# Side-chain replacements in a minibinder against a cyclase

The target is a cyclase.

Target sequence: MDSPYHRYPSGRDIGDLDIDELVLPGVVVDARGLEPYDELGVEVVPSDRELTNRAVLFNFGWDEHWDTEQYRSYPYISDALIDRLIDENVGLVGVDTINVDDHRNPSRPAHSRLLDEEIFIVENLTGLDALHGESFRLFAVPIKASQTAAMPIRAFAELD

Starting binder sequence: GKKKIHLFAMNFASADASGDISEEEFDAALEQIIKEAKDLSEEQKEEIRKRGKVLYKDYLWLYN

Modelled complex:
């Protein structure tokens, strides 16, 4: 963690840990054009792309479906893609879908496997279209392994 | 300064051992985020509020 600690505005402390703002160099992956409930394969990320210690943001283009039934039938990442993210020691995985996992699969493999490796998660992102081709750092408060609750967070990209 | 692109997100973070965040707690957290985001127009702030209400309902759907 490269940034100072932040508390939520309501004064609540999240579990036994202070909420940390995470700052990481980012990369956005173009995952647009999928159908509802499509599984995103590992091939979406070029094999020579540097991912280590980066925030890897998958732009499904799904933020355009907010406030619709289609937002709830979202594409999700495959086991093979999770394998690659773990193998590359990615710092954070972000998605512009309601969840990184298929809600129909109760094992929740992305949450289980990524968080177990201390790879952070951010969900319900918007505005990822603007980041393609840009050099940026992501600022966000990530999901951590020990606790869950729905919390709005401030997330932004600072362009170089 | 450097250009910022706002990405608004909703994330899982447990605030206590009793479980899920209430709508009132969610709304309060959202308003604090909006307050701290000094570079947003009033129109952008209102859009974030509308998104937050929808996303809270989507969260309830996902986990109930």
């Amino acid at each position: 963690m490269d940034s100072p600690y932040h508390r939520y505005p309501s004064g609540r402390d999240i579990g036994d840990l202070d909420i940390d703002e995470l700052v990481l160099p980012g990369v956005v992956v173009d995952a647009r054009g999928l159908e509802p409930y499509d599984e995103l394969g590992v091939e979406v990320v070029p094999s020579d792309r540097e991912l280590t210690n980066r925030a890897v943001l998958f732009n499904f283009g799904w933020d355009e479906h907010w406030d619709t039934e289609q937002y709830r039938s979202y594409p999700y990442i495959s086991d093979a893609l999770i394998d690659r993210l773990i193998d590359e020691n990615v710092g954070l995985v972000g998605v512009d879908t309601i969840n990184v996992d298929d809600h129909r699969n109760p094992s929740r493999p992305a949450h289980s496997r990524l968080l177990d490796e201390e790879i952070f998660i951010v969900e319900n992102l918007t505005g990822l279209d603007a980041l393609h081709g840009e050099s940026f750092r992501l600022f966000a408060v990530p999901i951590k392994a020990s606790q869950t609750a729905a919390m709005p967070i401030r997330a932004f990209a600072e362009l170089d | 300064g450097k250009k910022k692109i706002h990405l608004f997100a909703m994330n899982f973070a447990s605030a206590d051992a009793s479980g899920d965040i209430s709508e009132e707690e969610f709304d309060a957290a959202l308003e604090q985020i909006i307050k701290e985001a000094k570079d947003l127009s009033e129109e952008q702030k209102e859009e974030i509020r509308k998104r937050g209400k929808v996303l809270y309902k989507d969260y309830l759907w996902l986990y109930n």

All structures and effects on binding described here are computed with a model, not measured.

## The first strand and its surroundings

The first mutant combines H6E and A9G. In the starting binder, H6 lies on the first strand and only grazes the target around R154. A9, in the following loop, rests against target L125 and I153 and shares a backbone hydrogen bond with I153.

The pair is predicted to be beneficial, and this mutant becomes the current lead. E6 forms a salt bridge with target R154, while G9 keeps the backbone bond but gives up the packing. Elsewhere, binder L40 meets target R154 and binder K57 pairs with target D67. The added charge pairs plausibly explain the gain, although neither replacement can be credited from this comparison alone.

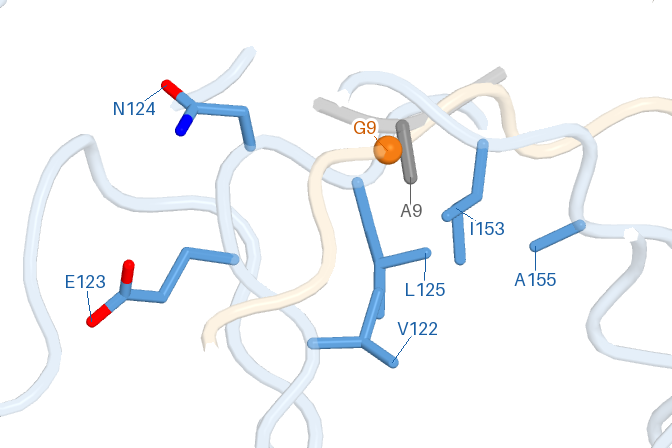
The A9G site with target V122 to L125, I153 and A155, showing the old side chain in gray, the new residue in orange and the target's residues in blue. Dashes in these pictures mark polar contacts in a single prediction; the text counts only contacts that most of the models share.

Next come K3Q and R51L. Binder K3, just before the first strand, contacts target L159 through packing and a backbone hydrogen bond, and R51, on the second helix, lies against target W66 and T126. The combination is predicted to be neutral and is not kept. Q3 preserves both contacts, and L51 retains the one with W66. Neither positive charge appears essential.

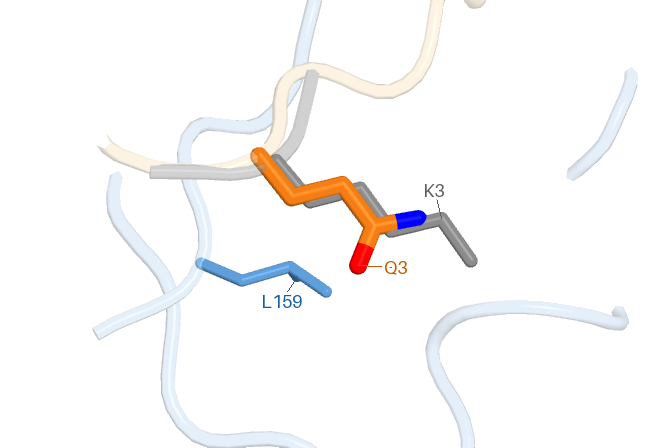
K3Q beside target L159.

E6M replaces the glutamate that pairs with target R154. The modelled interaction gets weaker. Methionine only brushes target T126, A155 and F156, and the salt bridge disappears, along with the contacts that binder L40 and K57 had gained. Since G9 is still present, the comparison suggests that glutamate makes a contribution of its own.

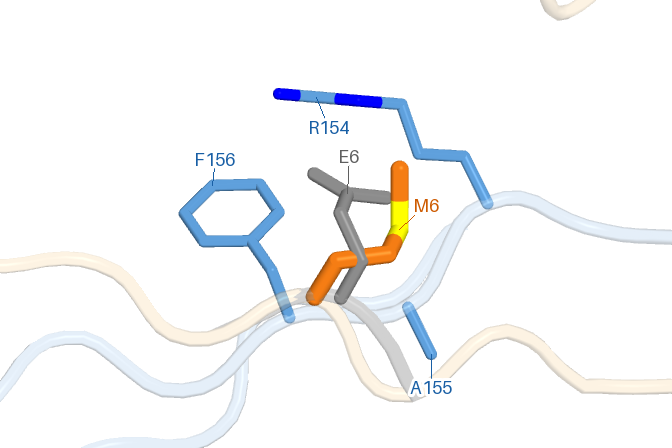
E6M with target R154, A155 and F156.

E6T exchanges the same partner of target R154 for threonine, a residue common in strands. This mutant scores below the current lead. T6 makes only glancing contacts, so a short, uncharged side chain seems a poor substitute for the carboxylate, however well it suits a strand.

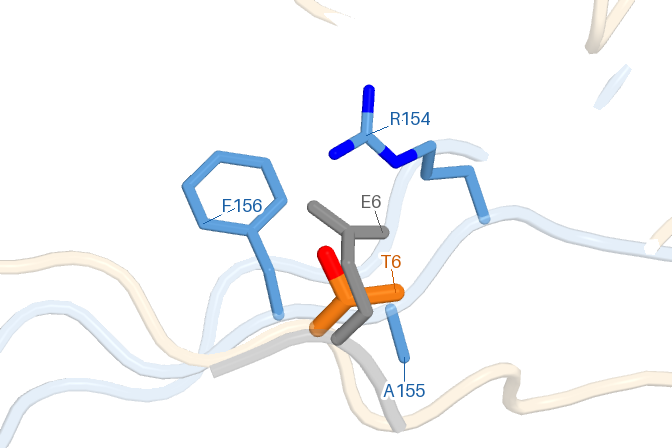
E6T with target R154, A155 and F156.

## The central loop, the helices and the strand beside them

A15I and I33V enlarge one side chain and shorten another. Binder A15, in the central loop after the second strand, scarcely reaches target L115, while I33, on the first helix, sits against target P152, I153 and R154. The mutant scores about level with the current lead, which stays in place. V33 keeps those partners and adds target I143, but I15 merely skims target R108 and S112. The extra bulk in the loop apparently finds little to pack against.

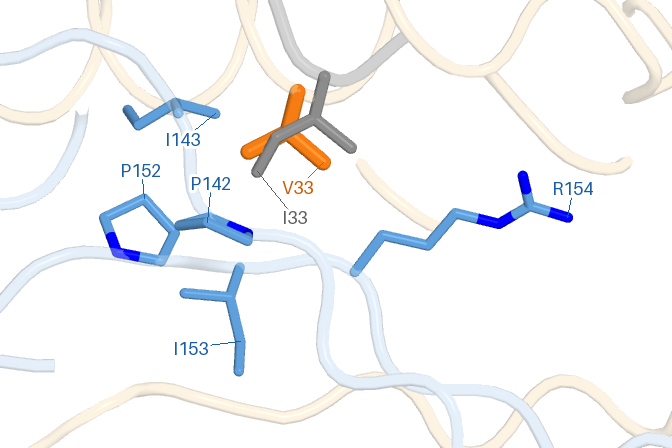
I33V among target P142, I143, P152, I153 and R154.

A15V changes only the loop alanine, with its faint contact to target L115. The modelled interaction is essentially unchanged. Valine just grazes target R108, again suggesting that a larger hydrophobic group here buries little useful surface.

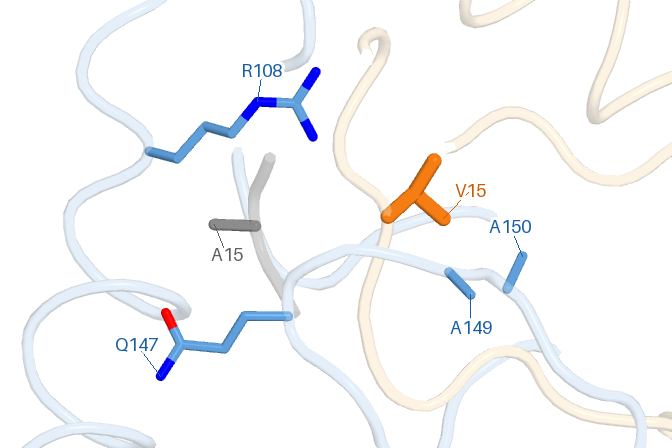
A15V with target R108, Q147, A149 and A150, the old binder laid onto the new pose.

Another mutant joins E6W, at the salt bridge to target R154, with L30M, at a first-helix position resting on target P152. Together they are predicted to be deleterious. M30 still meets P152 and W6 lies against R154, but that arginine loses its salt bridges to binder positions 6 and 39 and its packing with binder A37 and L40. Tryptophan is the likelier cause, since the other uncharged replacements of E6 also fall short, though an effect of L30M cannot be excluded.

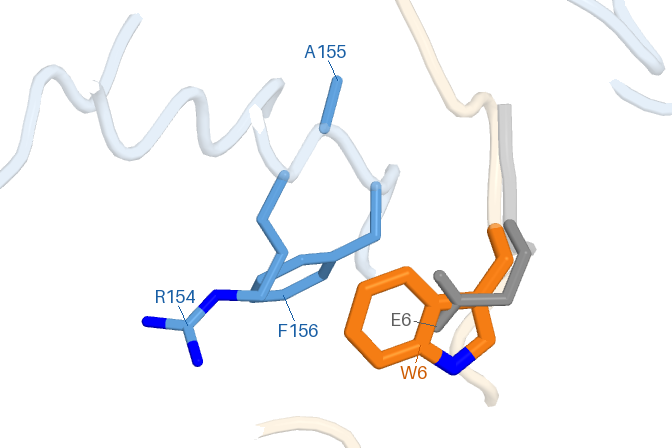
E6W with target R154, A155 and F156.

L62A trims a leucine near the end of the second helix that touches target I98, N99 and H103. The replacement is predicted to be neutral and is not carried forward. Alanine hardly reaches these residues, but binder Y63 trades a hydrogen bond to target R108 for bonds to target N99 and H111. This rearrangement may offset the lost packing.

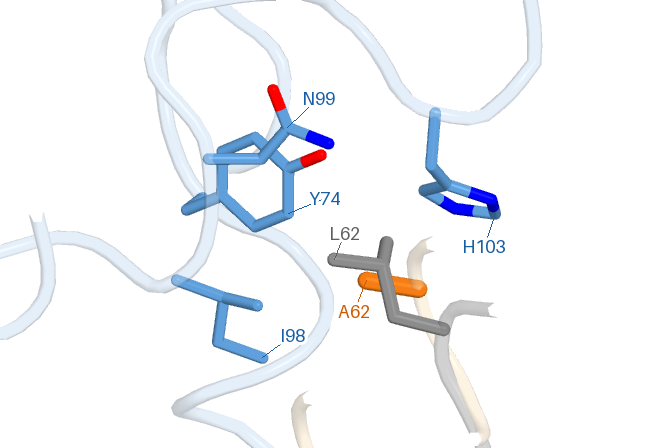
L62A with target Y74, I98, N99 and H103.

I21L alters a central-loop residue that makes only marginal contact with target A150. The modelled interaction gets stronger, and the mutant becomes the current lead, carrying H6E, A9G and I21L. L21 settles against target M151. In the same loop, A15 now meets target H111 and the backbone of A17 hydrogen-bonds to target R108, while L7 on the first strand gains contact with target G127. Leucine and isoleucine are the same size but branch differently, so the benefit probably comes from shape, which may help seat the whole loop.

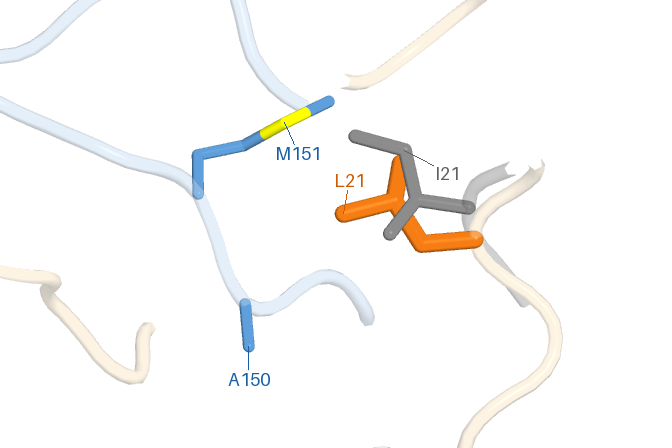
I21L beside target A150 and M151.

## The second strand, the loops and the amino terminus

F12I and S14D are made together. Binder F12, on the second strand, lies against target H111, E123 and A150 and shares a backbone hydrogen bond with target I121. S14, just beyond it, has a backbone bond to target Q147 and touches target T148.

The mutant scores below the current lead. Both positions lose their backbone bonds and keep only slight contacts. This stretch seems to loosen from the target, but the pair does not reveal which replacement is responsible.

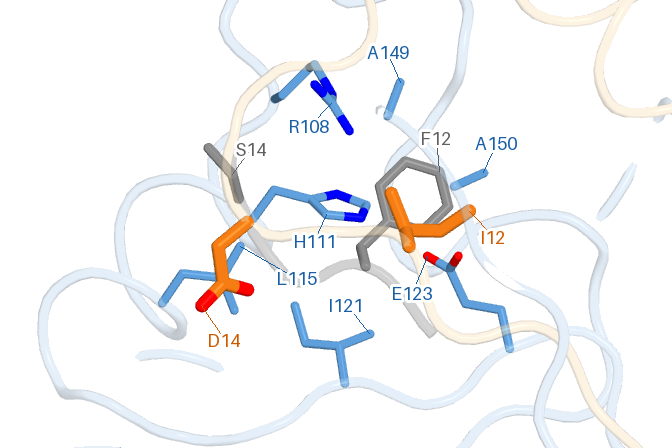
F12I and S14D with target R108, H111, L115, I121, E123, A149 and A150.

A15P places proline in the central loop, where alanine now rests against target H111 and S112. It is predicted to be deleterious. P15 contacts target R108 instead, while binder F12 loses its packing with target H111 and binder M10 with target A150. Proline restricts the backbone and may, in this sequence, shift the loop and the adjoining strand unfavorably.

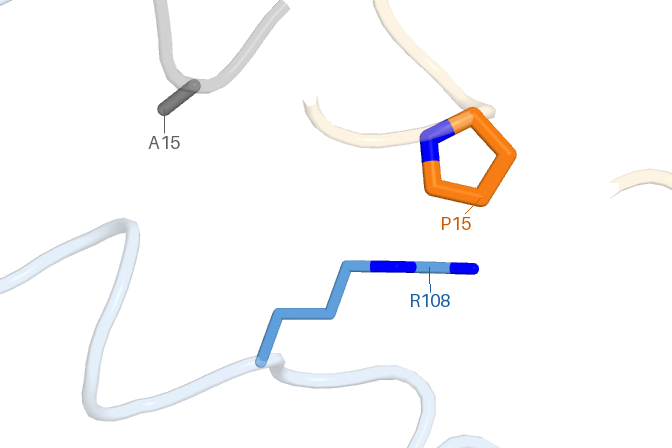
A15P near target R108, with the old binder superimposed on the new pose.

Near the amino terminus, K3Y replaces the lysine that packs and pairs its backbone with target L159. The result is a weaker modelled interaction. Y3 keeps both contacts, so the local picture does not explain the decline. Farther away, binder I5 parts from target A130 and binder A17 loses its bond to target R108.

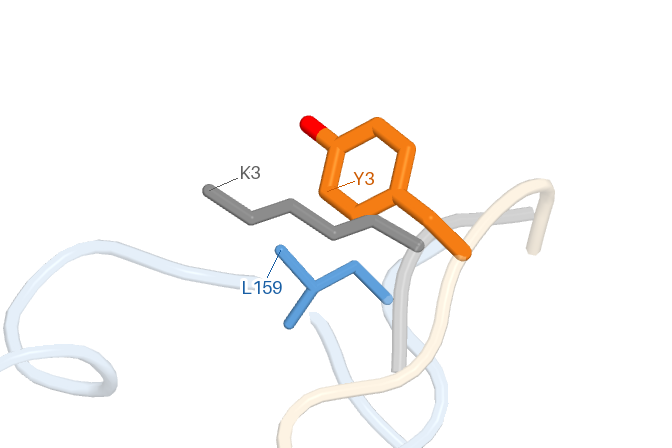
K3Y beside target L159.

D39Q changes an aspartate in the loop between the helices that forms a salt bridge with target R154. This mutant scores far below the current lead. Glutamine finds no stable contact with the target, and binder L7, F8 and F12 each lose some packing. An amide can form hydrogen bonds but cannot balance the arginine's charge, which probably accounts for the large effect. E6 alone is apparently not enough.

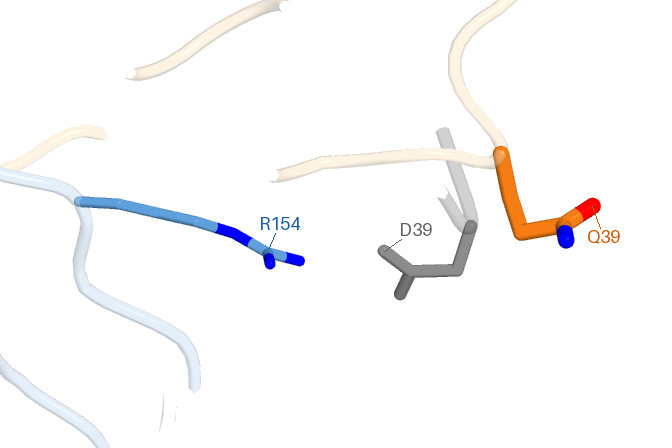
D39Q with target R154.

K3V and R51I introduce beta-branched side chains where binder K3 meets target L159 and binder R51 meets target W66 and T126. The predicted effect is deleterious. V3 retains its contacts, and I51 keeps only W66. The neutral K3Q and R51L pair shows the same local pattern on the earlier lead, so these contacts do not explain the difference. Losses at binder L7, F8 and A17 may contribute, but cannot be assigned to either replacement.

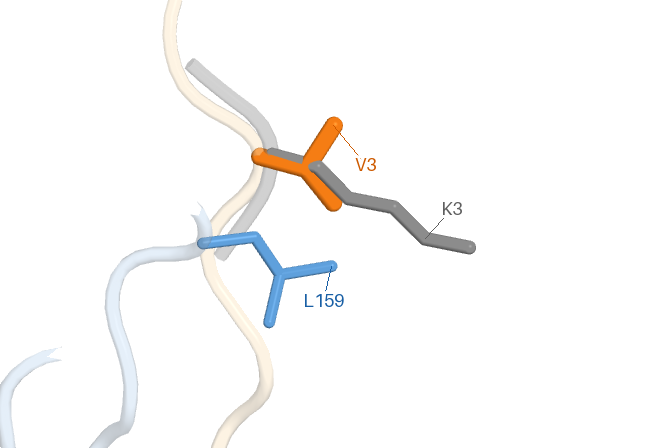
K3V beside target L159.

## The helix faces and the region around the second strand

A15P is now paired with D58N. Binder A15 touches target H111 and S112, while D58, on the second helix, forms a salt bridge with target R72 and lies against target I98. The combination is predicted to be neutral, and the current lead stands. P15 only skims target L115, and N58 keeps the packing while hydrogen-bonding to R72. A neutral polar partner thus seems acceptable to this arginine. Because A15P alone is deleterious in the model, its cost appears to depend on context, though the contacts show no clear means of compensation.

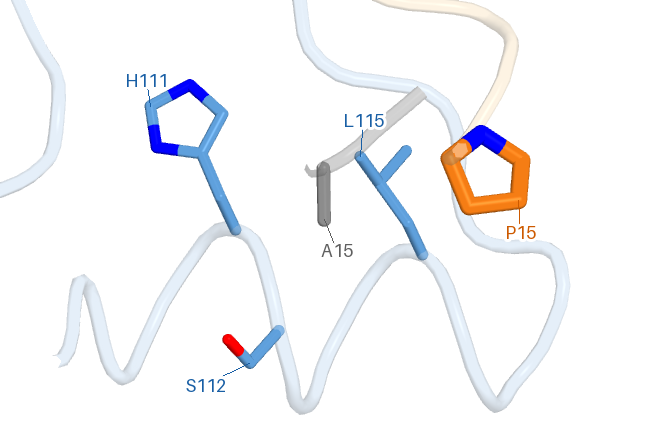
A15P with target H111, S112 and L115.

F12D and R51P alter both the second strand and the second helix. The phenylalanine normally sits against target H111, E123 and A150, and the arginine against target W66 and T126. The modelled interaction gets much weaker. No reliable bound arrangement emerges, so new contacts cannot be read. Aspartate would put a negative charge near target E123, and proline could disrupt the helix; either or both may be responsible.

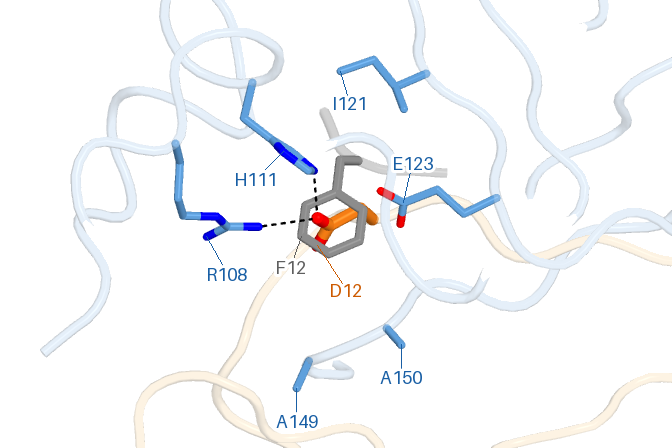
F12D with target R108, H111, I121, E123, A149 and A150.

F12I by itself swaps the aromatic ring beside target H111, E123 and A150 for a smaller aliphatic group. It scores about the same as the current lead and is not adopted. I12 keeps those partners and the backbone bond to target I121, and also packs against I121. Hydrophobic character therefore seems sufficient here. The result points to S14D, alone or in concert with F12I, as the source of that earlier pair's decline.

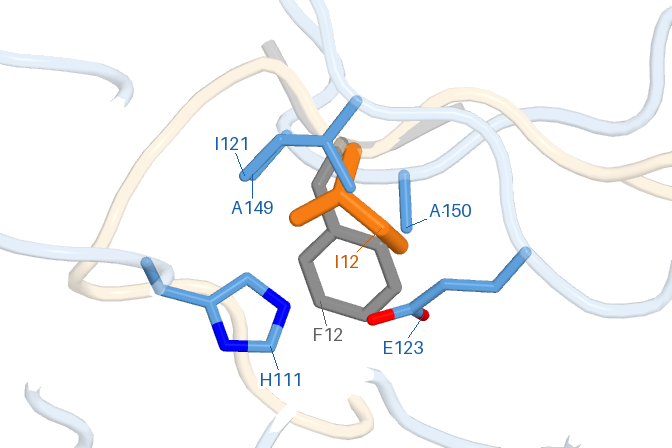
F12I with target H111, I121, E123, A149 and A150.

A29D changes a first-helix alanine that rests on target P152. The replacement is predicted to be deleterious. D29 touches target I143 as well as P152, and the binder's second strand gains hydrogen bonds, but its first strand loses packing at I5, L7 and F8. A likely cost is the placement of a carboxylate against nonpolar side chains, where it sheds water without gaining a positive partner.

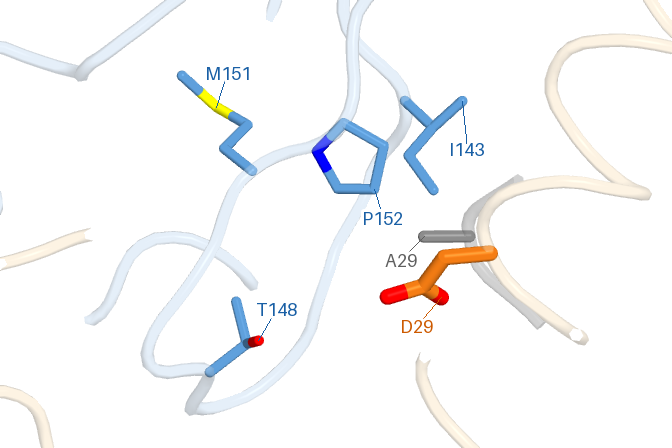
A29D among target I143, T148, M151 and P152.

## The interface as a whole

The best design overall carries H6E, A9G and I21L. It scores above the starting binder, and its interface is predicted with confidence.

Final binder sequence: GKKKIELFGMNFASADASGDLSEEEFDAALEQIIKEAKDLSEEQKEEIRKRGKVLYKDYLWLYN

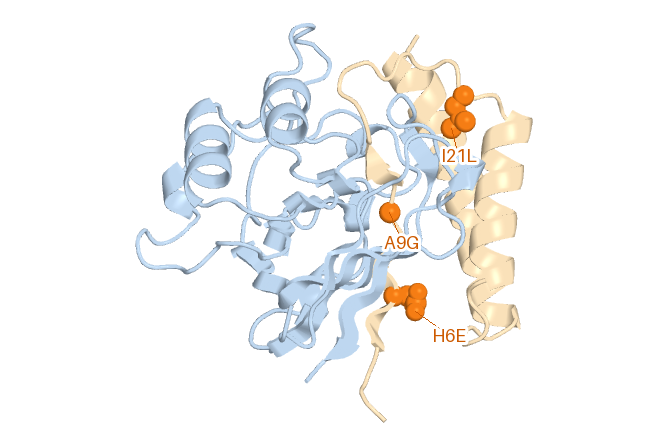
The final complex, with the target in pale blue, the binder in pale orange and the side chains that differ from the start as orange spheres.

The predictions favor a binder whose residues 3 to 14 run along the target through backbone hydrogen bonds, supported by hydrophobic side chains at I5, L7, F8, M10 and F12. Position 12 accepts phenylalanine or isoleucine. The clearest side-chain preference is for acidic residues at binder positions 6 and 39, both paired with target R154, with D39 especially costly to replace.

Around this core, the predictions favor leucine at binder position 21 against target M151, and a nonpolar first-helix face, formed by F26, A29, L30 and I33, over target P152. The second helix appears more tolerant, accepting alanine at 62 and, within paired replacements, leucine at 51 and asparagine at 58. Extra hydrophobic bulk at binder position 15 brings no predicted gain in the mutants tried.

The binder changes to avoid are loss of either acidic partner of target R154, aspartate at 29, tyrosine at 3 and proline at 15 on its own. S14D, K3V with R51I, and especially F12D with R51P are also disfavored, although the evidence for these comes only from paired replacements.